# Designing a nanobody against a DUF6504 protein

The target was a DUF6504 domain-containing protein from Syntrophomonadaceae, possibly a single domain of the full protein.

Target sequence: MSKLRHQTLQVSCNDQGSPSCLQKDQQTAQVEQVLDCWRDTGCWWEGESEKLFYRLSLDNGAVVEIYRDMEAHTWVLYKVYD

The site lay mostly on strands, which supplied nonpolar and aromatic residues such as V34, C37, L52, Y54 and W75, along with R39, R68 and H73. Loops added E50, M70 and the stretch from D15 to S18.

Starting nanobody (VHH): QVQLQESGGGLVQAGGSLRLSCAASGSTHTFWYMGWYRQAPGKQREFVAISPGGMTIYAGSVKGRFTISRDNAKNTVYLQMNSLEPEDTAVYYCNVDDNVGNYWGQGTQVTVSA

Co-folded model of the target and the binder:
């Protein structure tokens, strides 16, 4: 059972601004549904950046959590559910 | 080049209302994220309200009093501020992201007098 990953990710957004396609290395998955979106500041007192999280269902059957690092302006694959 | 034009700030008495606007231009991509932050003198900049992909998330201190909205045809984000309190006094900053870059406005002063 896979859990936490913290791996860099490419994310494309549709015309409405919602995540629609995830790409990591040579693998691509389409977003079927945005299940949740929330903000998390983490350990900001230790320099951890603000993050914007999404929980997504994908066309390959996976449910994942990704985040946008709002200071580094990068997308990260955070968690994969089985 | 992306440019942001903020407006709507000013001086208001406690209990009053203001509406902030921020119009973004110069991008060939969709602004997936638009939002508002604020900074009071001597304090760190803090989150107020954001609208990623048309969703809305509010800081607890403004929830129920402030409303964020967007007009995607005009690439403009608004902040309706009701029931203003002196603690809301700050410079308010527009922040937008087009998935290529992240951009900040120059800020607009909001002052709420007792």
């Amino acid at each position: 059972m896979s859990k936490l990953r913290h791996q860099t990710l490419q994310v494309s957004c549709n015309d409405q601004g919602s995540p629609s396609c995830l790409q990591k290395d040579q693998q691509t998955a389409q977003v079927e549904q945005v299940l949740d979106c929330w903000r998390d500041t983490g350990c900001w007192w230790e320099g951890e950046s603000e993050k914007l999280f999404y929980r997504l269902s994908l066309d390959n059957g996976a449910v994942v959590e990704i985040y946008r690092d709002m200071e580094a302006h990068t997308w990260v694959l955070y968690k994969v559910y089985d | 080049q992306v440019q942001l034009q903020e407006s709507g700030g000013g001086l208001v008495q406690a209990g009053g209302s203001l509406r902030l606007s921020c119009a973004a231009s110069g991008s060939t991509h969709t602004f997936w994220y638009m939002g508002w932050y604020r900074q009071a003198p001597g304090k760190q900049r803090e989150f107020v309200a954001i609208s990623p992909g048309g969703m809305t998330i509010y800081a607890g201190s403004v929830k129920g009093r402030f409303t964020i909205s967007r007009d995607n045809a005009k690439n403009t984000v608004y902040l309706q501020m009701n029931s203003l309190e002196p603690e809301d006094t700050a410079v308010y900053y527009c922040n937008v992201d087009d998935n290529v870059g992240n951009y900040w406005g120059q800020g607009t002063q909001v002052t709420v007098s007792a």

Numbering runs sequentially along each chain, without an antibody scheme. All structures and outcomes here came from computation, not from binding measurements. Every mutation was in the nanobody, and each variant was compared with the parent sequence, meaning the best design up to that point.

## CDR2 and its neighbouring loops

The first variant combined I to P at position 50 with I to T at position 57, both in CDR2, and was predicted to be severely damaging. In the parent, I50 had only grazed target R39 and L52, while I57 lay against target C37 and W38. The variant could not be placed reliably on the target. Proline may have distorted the backbone, or threonine may have offered too little nonpolar surface.

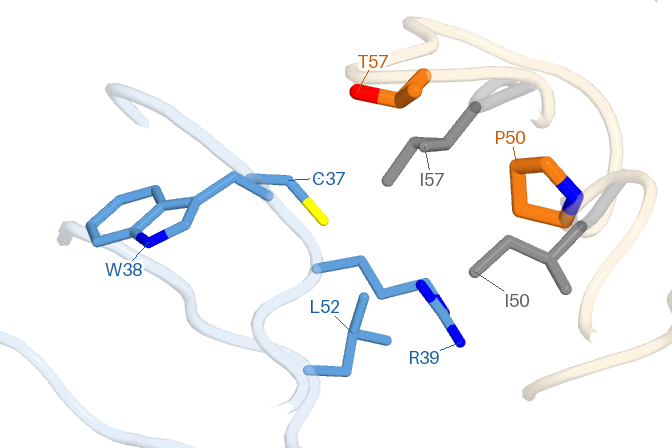
I to P at 50 and I to T at 57, overlaid on the parent's pose near target C37, W38, R39 and L52, with old side chains gray, new ones orange and target residues blue. Each close-up shows one of several predicted models, with close polar atoms joined by dashes; the text goes by what most predictions agree on, which may be fewer bonds.

G to Q at position 53 in CDR2, with N to T at position 102 in CDR3, was predicted to be very damaging. G53 had skimmed target Q16, G17, S18 and Y54, and N102 had rested on target H73. No convincing complex emerged. Glycine fits spaces and backbone angles that other residues cannot, so crowding at 53 was one possible cause.

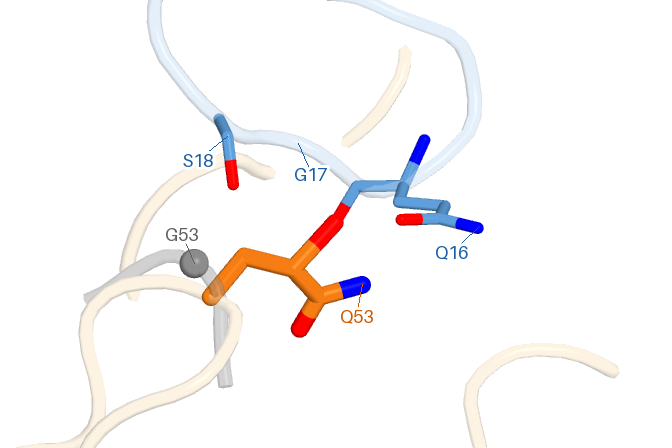
G to Q at 53, beside target Q16, G17 and S18.

Pairing T to S at position 30 in CDR1 with I to L at position 50 was predicted to be damaging. Both original residues were peripheral, T30 near target N14, D15 and G17, and I50 near target R39 and L52. Such light contacts did not explain why the binding mode became uncertain. Both mutations removed a beta branch, which might have mattered to the nanobody's own shape.

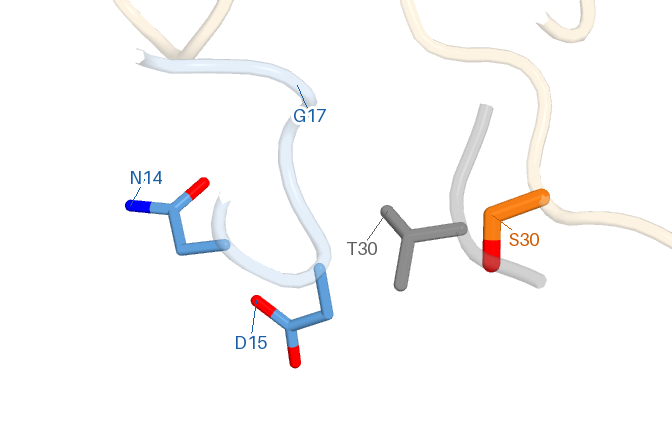
T to S at 30, near target N14, D15 and G17.

A single mutation in CDR3, D to N at position 98, was predicted to be damaging. D98 had no consistent contact with the target, yet the variant lacked a dependable pose. Its charge may have helped organize the loop, but the contacts offered no explanation.

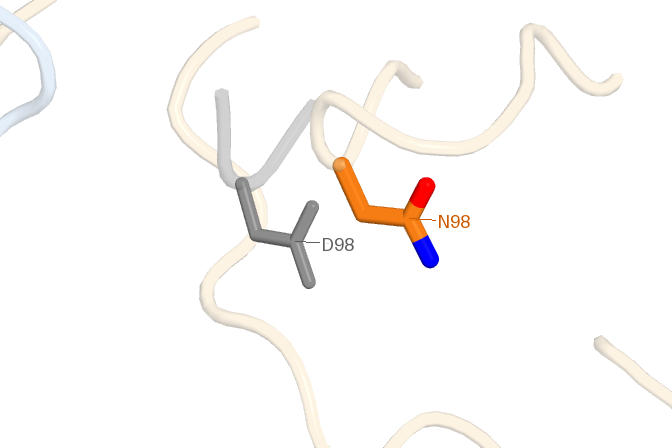
D to N at 98, with no target residue close enough to draw.

For T to W at position 30 plus G to L at position 53, the prediction was strongly damaging. Both original residues had brushed the target loop around G17, and with the larger side chains the model settled on no clear arrangement. There may have been too little room beside that loop for one or both.

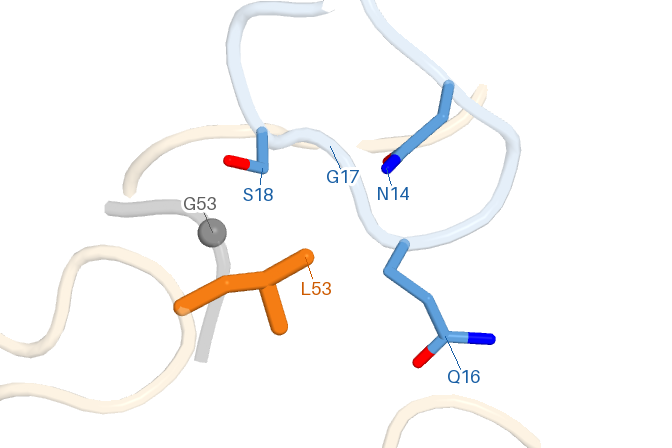
G to L at 53, beside target N14, Q16, G17 and S18.

On its own, I to F at position 57 was predicted to be severely damaging. Isoleucine had fitted against target C37 and W38, whereas the phenylalanine variant had no trustworthy pose. Both residues are hydrophobic, so this spot probably depended on side-chain size and shape as well.

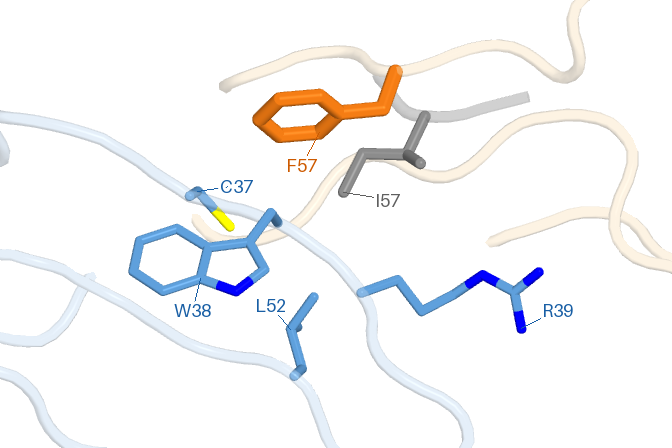
I to F at 57, near target C37, W38, R39 and L52.

## The surface around target Q16 and C37

Two CDR2 mutations, G to L at position 54 and M to L at position 55, were together predicted to be advantageous. Glycine had hardly reached target Q16, but L54 lay against it, while L55 kept methionine's contact with target C37. Glutamine has methylene groups that a leucine can cover, making the added contact a plausible, though unisolated, source of the gain. This variant became the parent sequence.

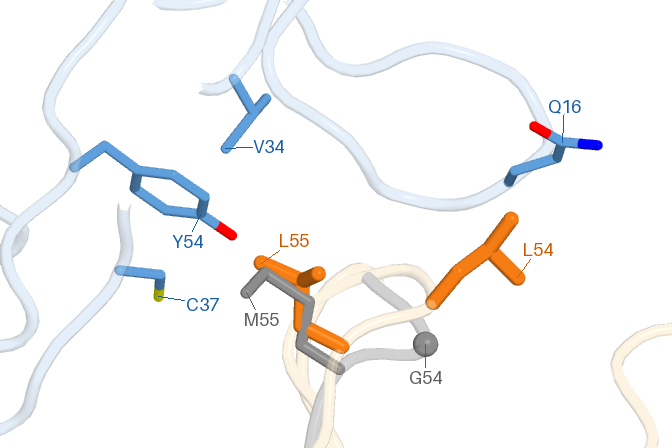
G to L at 54 and M to L at 55, with target Q16, V34, C37 and Y54.

Y to M at position 33 in CDR1, alongside L to I at position 55, was predicted to be tolerated, with essentially no change. Y33 had covered target L52 and M70, whereas methionine only brushed M70. I55 still met target C37. Elsewhere, nanobody W32 gained contact with target Y54, and nanobody I57 lost contact with target C37. Gains and losses may have cancelled, and the parent was kept.

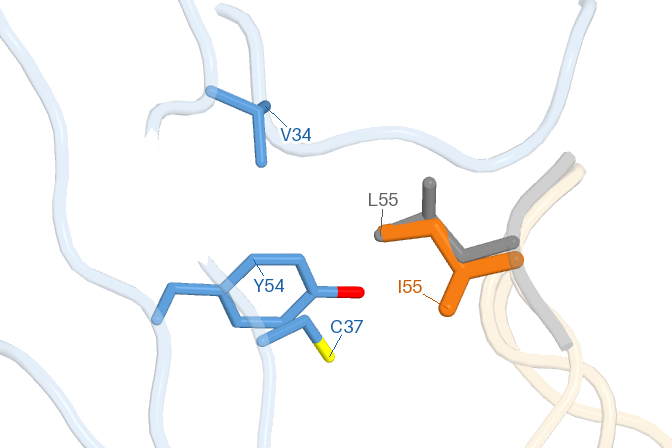
L to I at 55, near target V34, C37 and Y54.

The variant carrying I to L at position 57 and D to Y at position 97 in CDR3 was predicted to be highly damaging. I57 had sat on target C37 and W38, and D97 had formed a salt bridge with target R68. No reliable complex was modelled. Tyrosine cannot supply that negative charge, and leucine branches differently from isoleucine, so either could have been responsible.

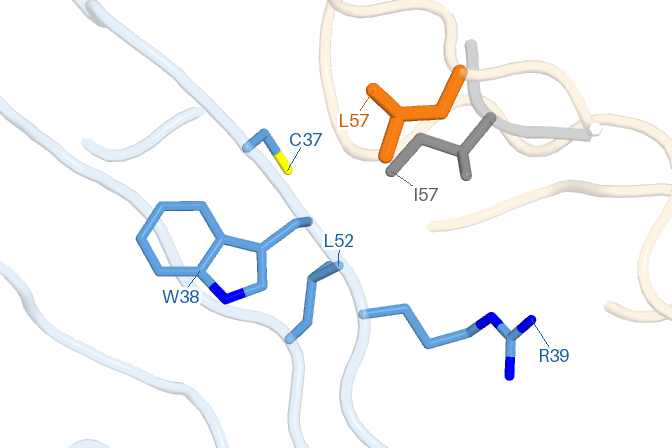
I to L at 57, near target C37, W38, R39 and L52.

G to K at position 53, with no other mutation, was predicted to be severely damaging. Glycine had lain just within reach of target Q16, G17, S18 and Y54, and lysine left the pose unresolved. Together with the glutamine and leucine variants, this suggested that the position needed glycine's small size or backbone freedom.

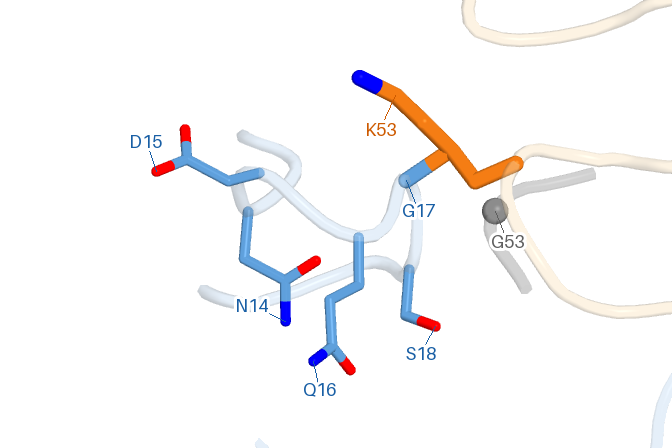
G to K at 53, beside the target loop from N14 to S18.

## CDR1 and CDR2 along the target loop

W to N at position 32 in CDR1, combined with L to M at position 55, was predicted to be advantageous. Tryptophan had pressed on target C13, G17, L52, R68 and W75, while asparagine made only glancing contacts in that area. The restored M55 reached target V34 and Y54 as well as C37. Nanobody T30 also gained a hydrogen bond to the backbone of target D15 and contact with target Q16. Removing the bulky ring may have let the loops settle more closely, although methionine could have contributed too. Both mutations entered the parent sequence.

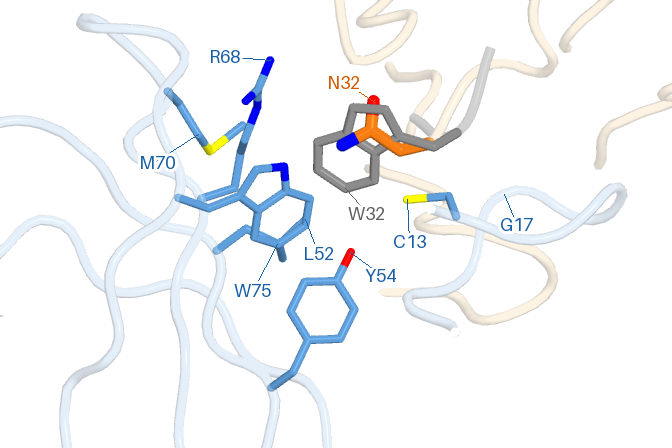
W to N at 32, among target C13, G17, L52, Y54, R68, M70 and W75.

Placing two valines in CDR2, P to V at position 52 and G to V at position 53, was predicted to be very damaging. Nanobody P52 had nestled against target C37 and L52, with G53 skirting target Q16 to S18. The variant found no convincing orientation. Losing glycine could have been enough, so the cost of losing proline remained unknown.

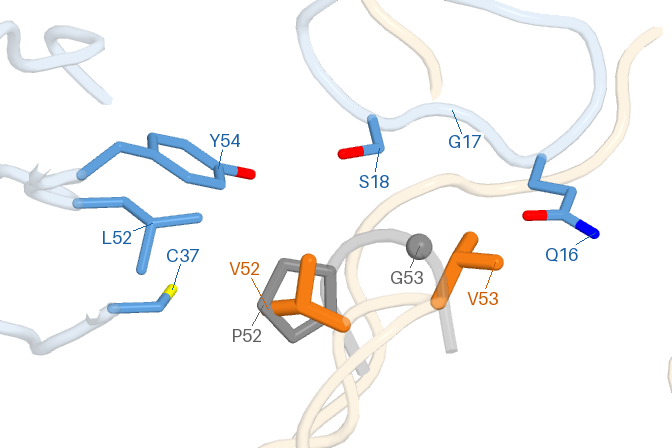
P to V at 52 and G to V at 53, near target Q16 to S18, C37, L52 and Y54.

F to Y at position 31 in CDR1, with L to Y at position 54, was predicted to be strongly damaging. The mutated residues kept their partners: position 31 still grazed target Q16 and G17, and position 54 still lay on Q16. However, nanobody T30 lost its hydrogen bond to the target D15 backbone. The larger side chains may have shifted the loops, though that loss might not account for the whole drop.

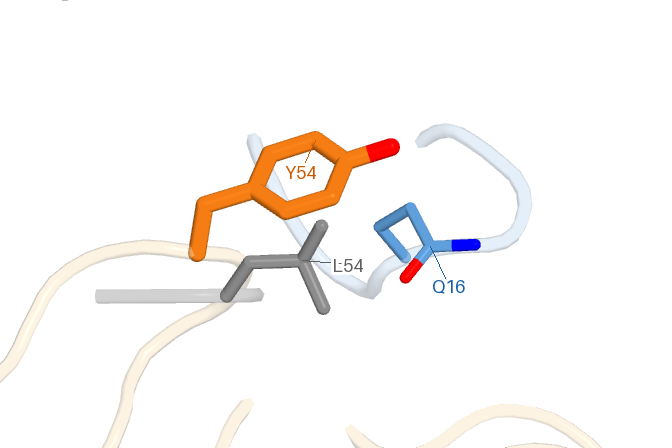
L to Y at 54, beside target Q16.

## The region around target R68 and W75

F to H at position 31 together with N to P at position 102 was predicted to be severely damaging. F31 had lightly touched target Q16 and G17, and N102 had leaned on target H73. The model could not position this variant with confidence. Histidine made position 31 more polar, and proline restricted the CDR3 backbone, so either loop might have been disturbed.

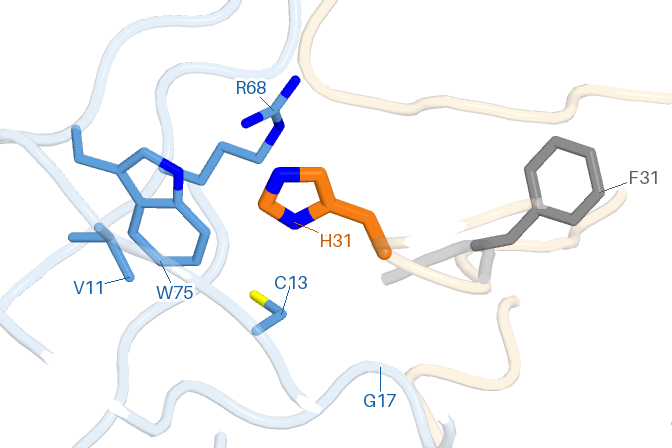
F to H at 31, with target V11, C13, G17, R68 and W75.

In CDR3, N to Y at position 99 and V to D at position 100 were jointly predicted to be highly damaging. N99 had hydrogen bonded to the backbone of target V11 and to target W75, while V100 was only marginally in contact with target R68. No credible pose remained. Tyrosine probably could not reproduce the short amide's bonding geometry, and a new negative charge near R68 did not rescue the pair.

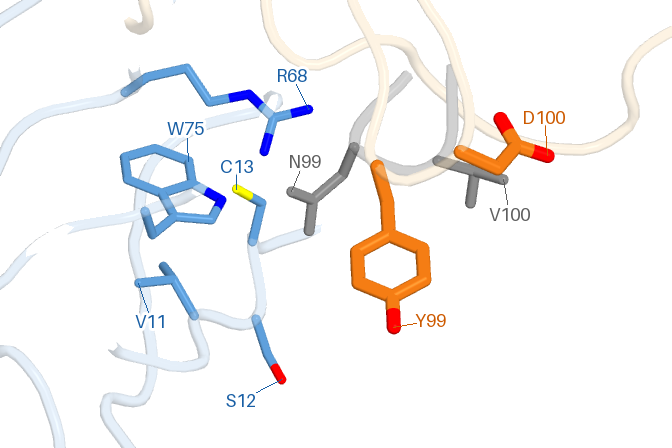
N to Y at 99 and V to D at 100, overlaid on the parent's pose near target V11 to C13, R68 and W75.

N to V at position 32, by itself, was predicted to be advantageous. Asparagine had only skimmed target C13, G17, Y54, R68 and W75, whereas valine made solid contact with W75. A compact nonpolar side chain probably suited that aromatic ring better than an amide, without bringing back the original tryptophan's bulk. V32 was carried into the parent sequence.

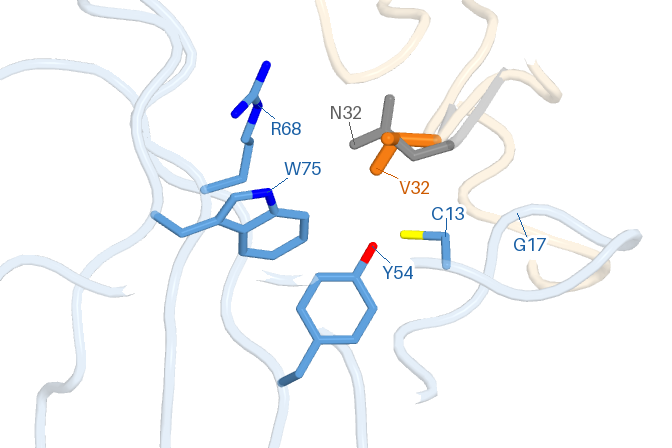
N to V at 32, among target C13, G17, Y54, R68 and W75.

Combining Y to F at position 33 with N to D at position 99 was predicted to be very damaging. F33 preserved the contacts with target L52 and M70. D99 formed a salt bridge and a backbone hydrogen bond with target R68, but gave up asparagine's bonds to the target V11 backbone and W75. Aspartate lacks the amide's hydrogen bond donor, which may have mattered more than the new charge pair. A cost from removing the tyrosine hydroxyl could not be excluded.

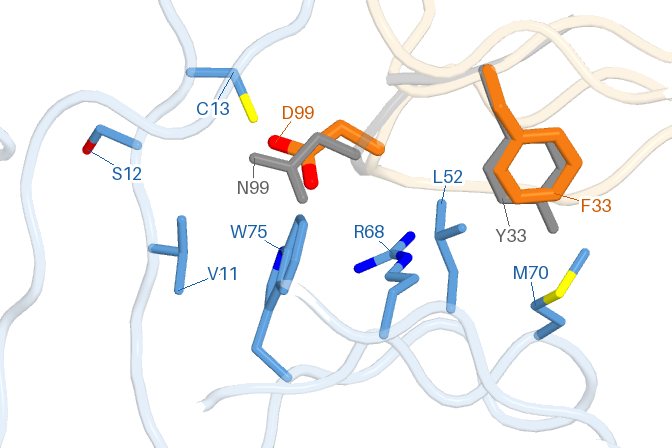
Y to F at 33 and N to D at 99, with target V11 to C13, L52, R68, M70 and W75.

V to L at position 32 plus N to S at position 102 was predicted to be advantageous. Leucine kept valine's contact with target W75 and extended to target R68, whose side chain has a nonpolar stem. Serine replaced asparagine's simple contact with target H73 with a hydrogen bond. Either could have helped, and both passed into the parent sequence.

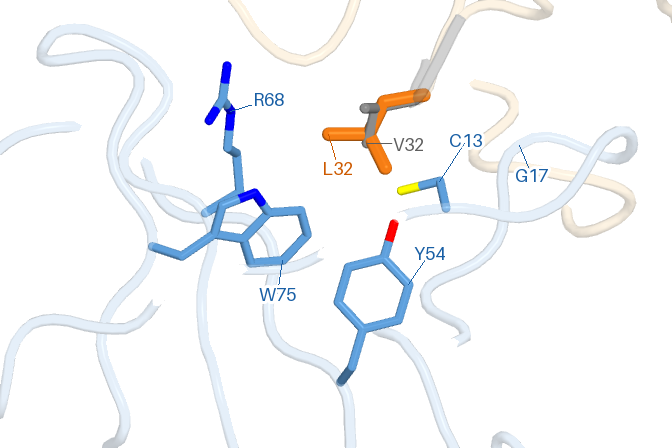
V to L at 32, among target C13, G17, Y54, R68 and W75.

M to Y at position 55 with D to N at position 97 was predicted to be severely damaging. M55 had lain across target V34 and C37, and D97 had paired with target R68. The variant yielded no well-defined complex. A rigid ring may have crowded the first patch, while neutral asparagine could not maintain the salt bridge.

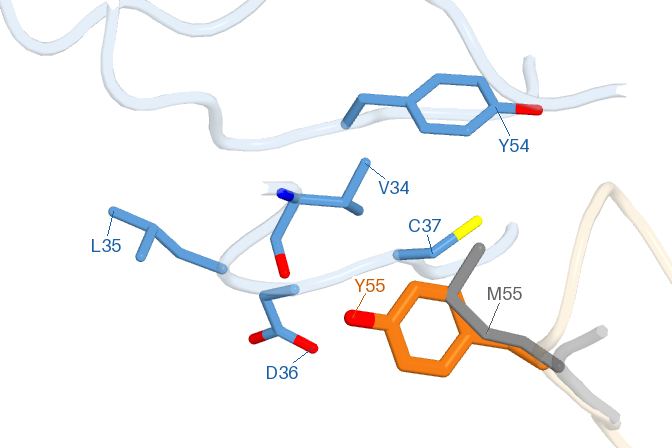
M to Y at 55, overlaid on the parent's pose near target V34 to C37 and Y54.

## The whole interface

The best design differed from the start by W to L at position 32, G to L at position 54 and N to S at position 102. It was predicted to be far better than the starting nanobody, with a confidently modelled interface.

Final sequence: QVQLQESGGGLVQAGGSLRLSCAASGSTHTFLYMGWYRQAPGKQREFVAISPGLMTIYAGSVKGRFTISRDNAKNTVYLQMNSLEPEDTAVYYCNVDDNVGSYWGQGTQVTVSA

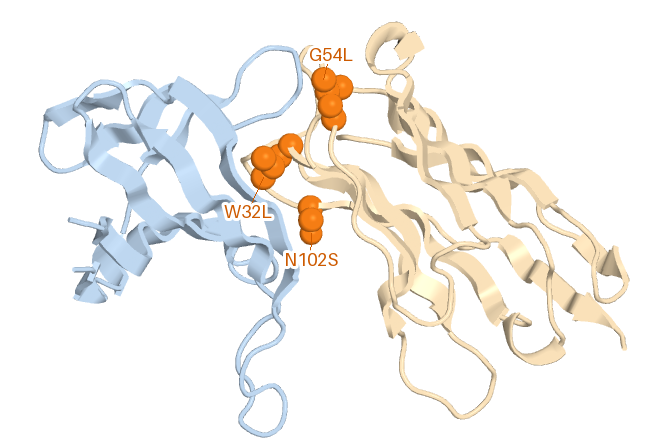
The final complex, with the target pale blue, the nanobody pale orange and side chains that differ from the start shown as orange spheres.

The predictions favored moderately sized nonpolar side chains on the target's strands: nanobody L32 against target R68 and W75, M55 against target V34 and C37, and I57 against target C37 and W38. Nanobody Y33 and P52 covered target L52, and L54 lay along target Q16. In the framework, which was never varied, F47 met target R39 and Y37 hydrogen bonded to target E50.

Among polar contacts, the favored design used T30 for the target D15 backbone, acidic D97 for target R68, the N99 amide for the target V11 backbone and W75, and small S102 for target H73.

The clearest things to avoid, each tested alone, were lysine at nanobody position 53, phenylalanine at 57 and asparagine at 98. Every variant that replaced F31, I50, G53, I57, D97 or N99 was predicted to be damaging, though most carried a second mutation. Overall, the predictions favored keeping that glycine and those polar anchors, with well-fitting aliphatic side chains in preference to added aromatic bulk.